# Designing a minibinder against YhcV

The target is the CBS domain-containing protein YhcV from Bacillus subtilis.

Target sequence: MSSVKDTMTTQVATVSPNQTIQEAASLMKQHNVGAIPVVEQGVLKGMLTDRDIALRTTAQGRDGQTPVSEVMSTELVSGNPNMSLEDASQLMAQHQIRRLPIVDQNNLVGIVALGDLAVNQMSNESAGSALTNISHQNIH

Starting binder sequence: SMFLILLKLIEQYVKEDEEEEEYYYDSGITDREFSAQFRVLIRGAKEAKSEEERRRIIKIQKRFRKRFGKAPGVSKETVRKLSEEFRKVENQ

Backbone model:
């Protein structure tokens, strides 16, 4: 079975805590993602979602110049590179997140997304199905 | 099982997005990612243990297709083919 490190994206768009939510929103649009890790000196400090921006700016009268640190979620849910994909998926389901930051010794090393997990699952089913067909053919 | 967890994640994904659609950026979902998630739903409907479970998965599939079926990265042919495949399972 594949592990998180085999499936995760290592080229991850990130923002720093002192960047603005306007800059973060622009990166979300550019990369077509709804959540961006907040990183300082390689260390994962938080996650910023489009929901965080909508709820915490509108409700609190903040604008696009607001620092990411004031809006981000600091109650982190993260995985590690050696984690199984099933454990990562279960953690994501438990916390209702679609993108799981992957951390090694507090440093962000990747992200696992729902789409990646689905692609991996379907690839495994295709390989398993091909093997089963060969077995039936040889036994008859 | 990984498959059952993926079903749950897809359900959460479309339920959450339905309520907050205007706050999300355009989906960057690729044709490959769409197809893989849709096929998880097809297998779910095929392997459903009850009619109640089958109807729940049909509802999830309709929401998923509505949410992502017109995404720029997803071809109309892919949506049509997978919808036809789902309909065959739905009628069993």
């Amino acid at each position: 079975m594949s592990s998180v490190k085999d499936t995760m994206t290592t080229q991850v768009a990130t923002v720093s805590p002192n960047q603005t939510i306007q800059e973060a929103a622009s990166l979300m649009k550019q990369h077509n993602v709804g959540a961006i890790p907040v990183v300082e000196q390689g260390v994962l400090k938080g996650m910023l979602t489009d929901r965080d921006i909508a709820l915490r700016t509108t409700a609190q009268g903040r604008d696009g110049q607001t620092p990411v640190s004031e809006v981000m979620s600091t109650e982190l849910v993260s995985g590690n590179p050696n984690m199984s994909l099933e454990d990562a998926s279960q953690l994501m389901a438990q916390h209702q997140i679609r993108r799981l930051p992957i951390v090694d010794q507090n440093n962000l090393v990747g992200i696992v997304a729902l789409g990646d997990l689905a692609v991996n699952q379907m690839s495994n089913e295709s390989a398993g199905s091909a093997l089963t067909n060969i077995s039936h053919q040889n036994i008859h | 099982s990984m498959f059952l967890i993926l079903l749950k994640l897809i359900e959460q994904y479309v339920k959450e997005d339905e309520e907050e659609e205007e706050y999300y950026y355009d989906s960057g979902i690729t044709d490959r990612e769409f197809s893989a998630q849709f096929r998880v739903l097809i297998r779910g409907a095929k392997e459903a243990k009850s009619e109640e479970e089958r109807r729940r998965i049909i509802k999830i599939q309709k929401r998923f297709r509505k949410r992502f079926g017109k995404a720029p990265g997803v071809s109309k042919e892919t949506v049509r083919k997978l919808s036809e495949e789902f309909r065959k399972v739905e009628n069993q």

All structures and binding outcomes here come from computed models of the interface, not from measurements.

## The first helix and the adjoining loop

Round 1. What do the replacements K8M and E16D do for the binder?

Prediction: Modelled affinity is essentially unchanged, so the starting design remains the parent sequence. Position 8, in helix 1, only grazes target A93 with either side chain, and loop position 16 likewise stays at the fringe of target R51. Both seem too peripheral to matter much.

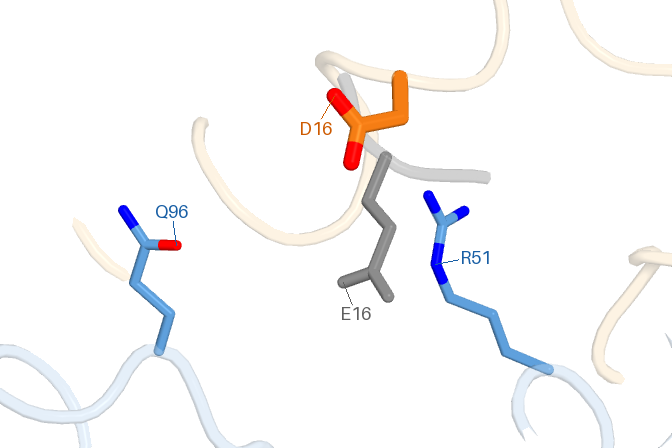
E16D near target R51 and Q96, with the old side chain gray, the new one orange and target residues blue. Here and below, any dashes link polar atoms that lie close in one sampled model; the text goes by what most predictions agree on, which may be fewer bonds.

Round 2. How does the binder fare with L6I and D26S?

Prediction: It is expected to bind about as well, and neither replacement is kept. In helix 1, isoleucine meets the same target residues as the similarly hydrophobic leucine: L117, A118 and Q121. Loop position 26 loses a faint contact with target N32, and the binder's pose shifts.

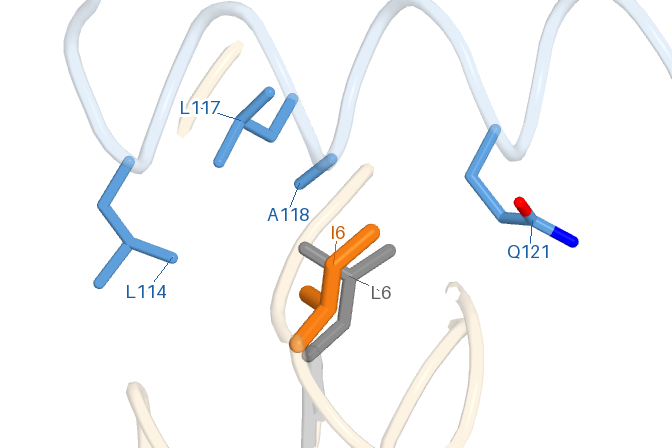
L6I with target L114, L117, A118 and Q121.

Round 3. What happens when E22Y and G28F put aromatic rings in the loop?

Prediction: Predicted affinity is higher, and both enter the parent sequence. Binder Y22 brushes target R51, where glutamate has no stable partner. Binder F28 lies against target M28, N32, V33 and G34, whereas glycine only skims N32. Rings can bury more surface, but this round cannot separate their contributions.

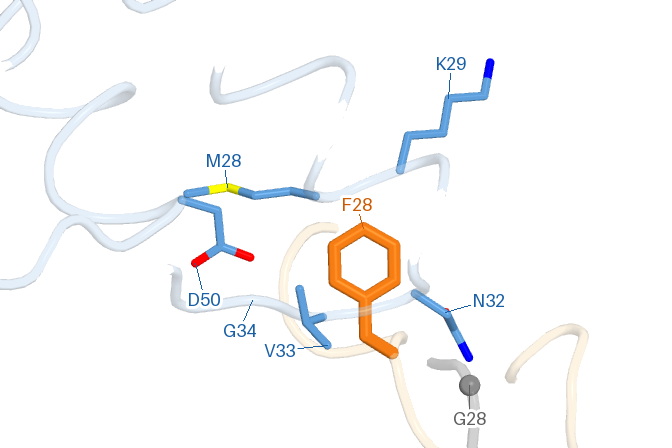
G28F with target M28, N32, V33 and G34.

Round 4. What if F28G restores the glycine while binder Y22 stays?

Prediction: There is little change in predicted affinity, and the parent sequence keeps F28. The ring's contacts shrink to a light touch on target N32, while binder Y22 now rests against target R98 and hydrogen-bonds to it. This suggests that F28 is dispensable and that Y22 can sustain the earlier gain.

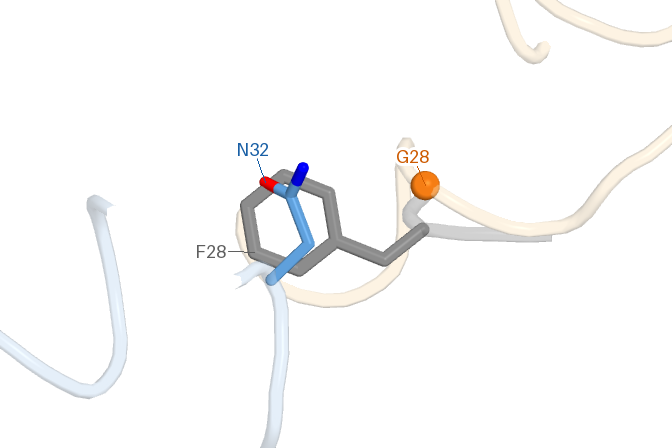
F28G near target N32, with the old binder laid onto the new pose.

Round 5. What does F28P do at the same position?

Prediction: The result is a poorer predicted binder and is dropped. Of the phenylalanine's partners, proline retains only target N32, and binder R43 loses its salt bridge to target E125. Since glycine is tolerated, losing the aromatic ring is an unlikely cause. Proline's constrained backbone may instead suit this loop badly.

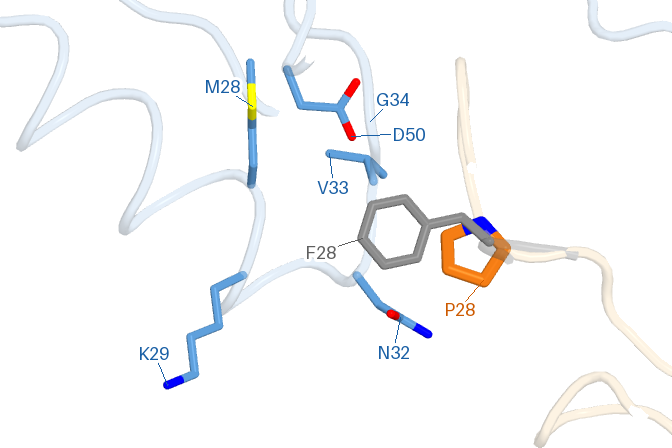
F28P with target M28, N32, V33 and G34.

## The two contact helices

Round 6. What comes of I5T in helix 1 together with Q37M in helix 2?

Prediction: Predicted affinity is slightly higher, and both are carried forward. The smaller, polar threonine keeps isoleucine's contacts with target S89 and Q90 but leaves E86. Methionine keeps glutamine's contact with target L114 and adds A118. Each plausibly matches the polarity of its surroundings, though neither is tested alone.

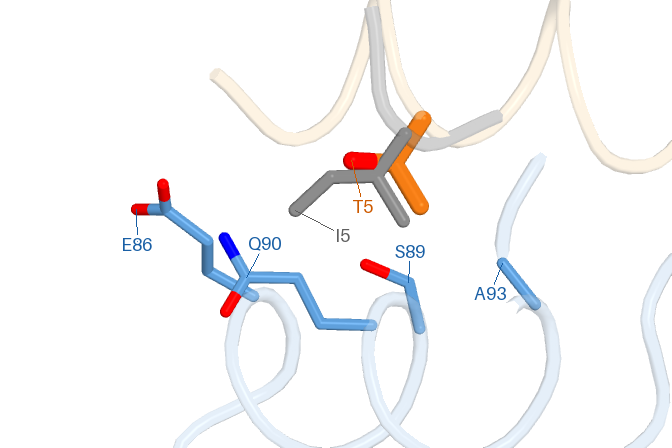
I5T with target E86, S89, Q90 and A93.

Round 7. Do R39K and I60A make a difference?

Prediction: Computed binding holds level, so the parent sequence stands. In helix 2, lysine sits against target M122 just as arginine does, preserving a long, positively charged side chain. Position 60, in helix 3, has no lasting contact with the target in either form.

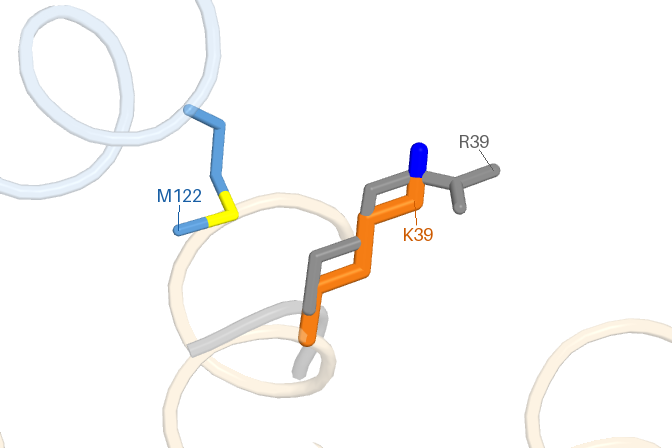
R39K beside target M122.

Round 8. What is the effect of Y13E with V40W?

Prediction: This is a comparable predicted binder, and it is not adopted. In helix 1, glutamate keeps tyrosine's contacts with target R98 and L114 and adds a salt bridge to R98. In helix 2, tryptophan reaches beyond valine's partner, target M122, to touch Q121 and hydrogen-bond to E125. Losses elsewhere, including binder Q12's hydrogen bond to the backbone of target A93, may offset these gains.

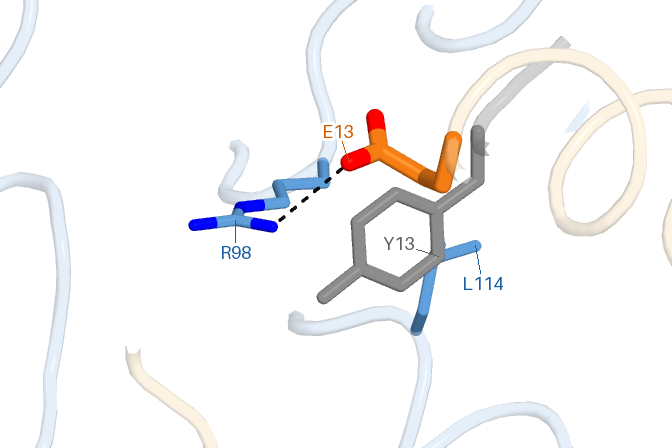
Y13E with target R98 and L114.

Round 9. How does the charge reversal R43E in helix 2 play out?

Prediction: Expected affinity stays about the same, and the parent sequence retains arginine. The salt bridge to target E125 gives way to a contact with target A127. The pose also shifts, bringing binder F3 and L4 against target I134 and Q137, respectively, which may compensate.

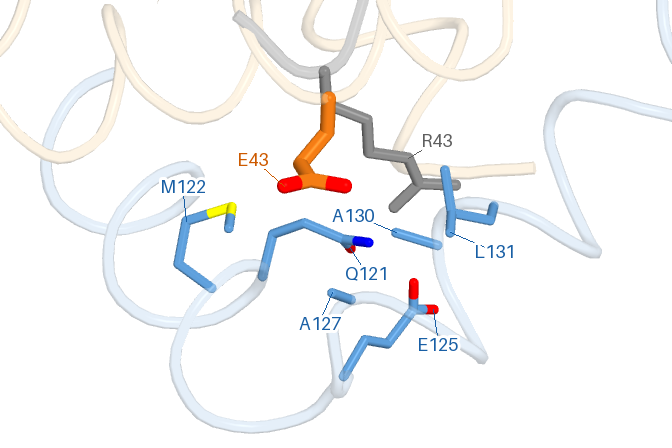
R43E with target M122, E125 and A127.

Round 10. What does M2N do at the start of helix 1?

Prediction: Predicted affinity is lower, so methionine stays. Its flexible, nonpolar side chain lies along target L85, E86 and Q121. Asparagine hydrogen-bonds to target S89 and Q121 but gives up L85 and E86. Polar groups must shed water to form such bonds, so these probably fail to repay the lost packing.

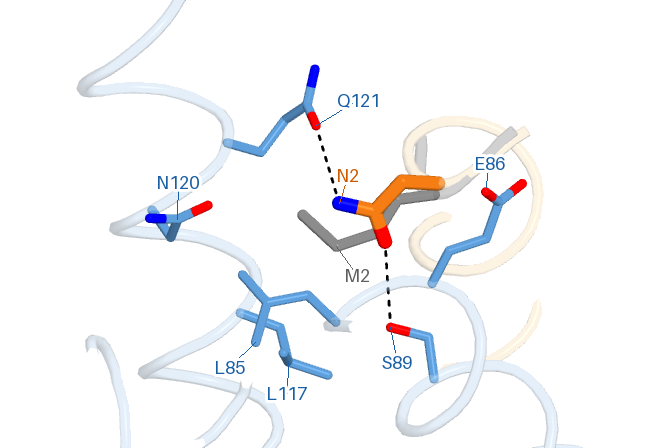
M2N with target L85, E86, S89 and Q121.

## Around target D50, R98 and M122

Round 11. What follows from pairing Y25R in the loop with R39F in helix 2?

Prediction: Modelled binding hardly moves, and the pair is set aside. Tyrosine's close contact with target D50 becomes a glancing approach by arginine to D50 and A54, with no salt bridge despite the opposite charges. Phenylalanine at position 39 maintains the contact with target M122 and adds E125. The two effects may cancel, or both may be small.

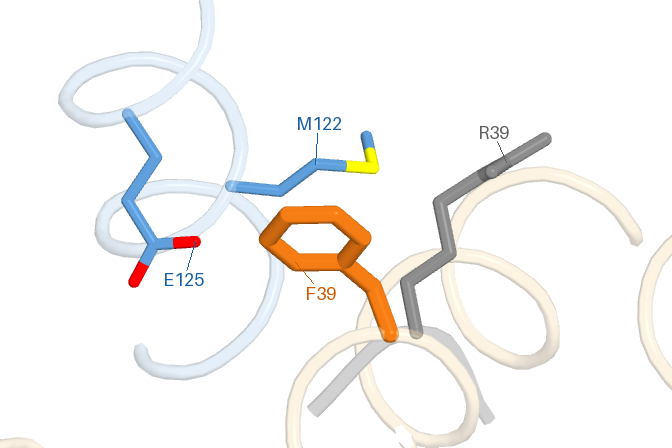
R39F with target M122 and E125.

Round 12. How does the binder respond to F3L and Y13Q in helix 1?

Prediction: It becomes a better predicted binder and the new parent sequence. Leucine only grazes target Q121, which phenylalanine contacts more fully. Glutamine keeps tyrosine's contact with target R98 but not with L114. Elsewhere, binder M2 gains target S89 and binder V40 gains target A118. Smaller side chains may let the helices settle better, but the credit belongs to the pair.

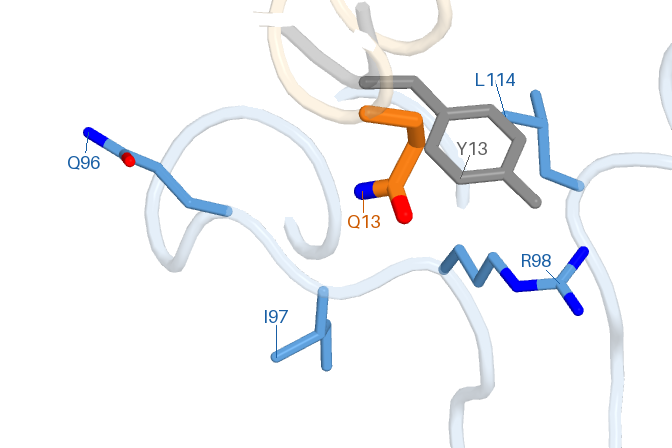
Y13Q with target Q96, I97, R98 and L114.

Round 13. What about T30E in the loop with V40Y in helix 2?

Prediction: Together they lower predicted affinity and are discarded. Glutamate lightly touches target H31, N32 and V33, where threonine has no regular partner. Tyrosine adds target Q121 to valine's contacts with A118 and M122. Meanwhile, binder M2 loses target S89 and binder R32 loses target V119, which may contribute. Bulk at position 40 is not clearly to blame, since tryptophan is tolerated in round 8.

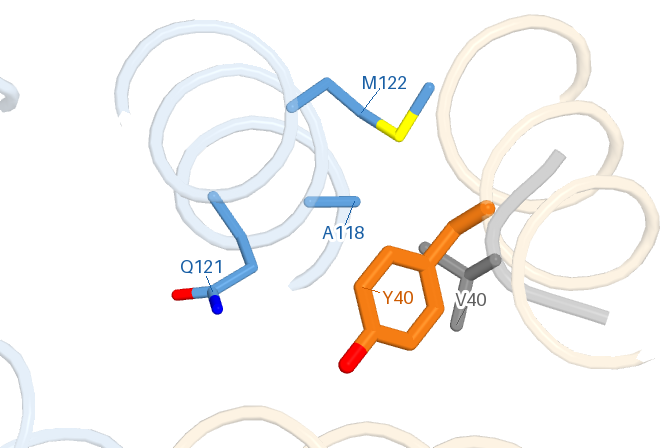
V40Y with target A118, Q121 and M122.

Round 14. What does R39K do on its own?

Prediction: It yields a slightly better predicted binder and is kept. Both side chains rest against target M122, and binder F28 loses target G34, so the contacts do not explain the gain. The contrast with round 7 could reflect the changed parent sequence or the absence of I60A.

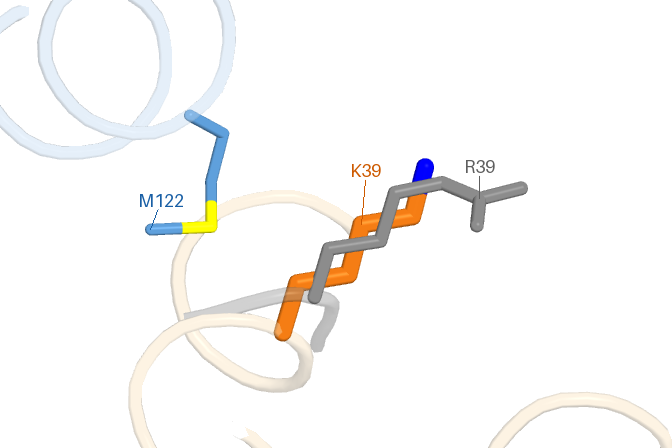
R39K next to target M122.

## The whole interface

The best design is the one from round 14, carrying F3L, I5T, Y13Q, E22Y, G28F, Q37M and R39K. It is a far better predicted binder than the starting design, although its interface is modelled with only moderate confidence.

Final binder sequence: SMLLTLLKLIEQQVKEDEEEEYYYYDSFITDREFSAMFKVLIRGAKEAKSEEERRRIIKIQKRFRKRFGKAPGVSKETVRKLSEEFRKVENQ

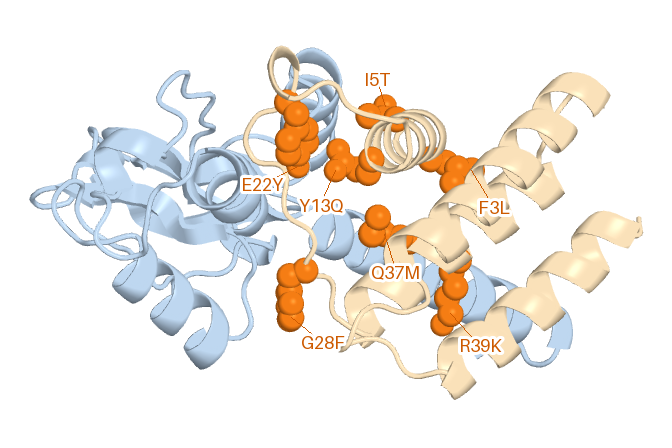
The final complex, with the target pale blue, the binder pale orange and side chains that differ from the start as orange spheres.

What does this target want from a binder?

In helix 1, the predictions favor hydrophobic side chains at binder positions 2, 6 and 9, covering target L85, M92, L114 and L117. Polar T5 faces target S89 and Q90, and Q13 faces target R98, though each is supported only as part of a pair.

In helix 2, they favor nonpolar A36, M37 and V40 against target L114, A118 and V119, with a slight preference for lysine over arginine at position 39. Binder R43 pairs with target E125, but that salt bridge appears replaceable.

In the loop, they favor tyrosine at position 22, near target R51, and accept phenylalanine or glycine at 28. In the final model, binder Y24 covers target M47, L76 and I97, binder S27 hydrogen-bonds to target D50, and binder D26 forms salt bridges with target R98 and R99. No round isolates the value of those contacts.

The predictions argue against proline at binder position 28, asparagine at position 2, and T30E combined with V40Y.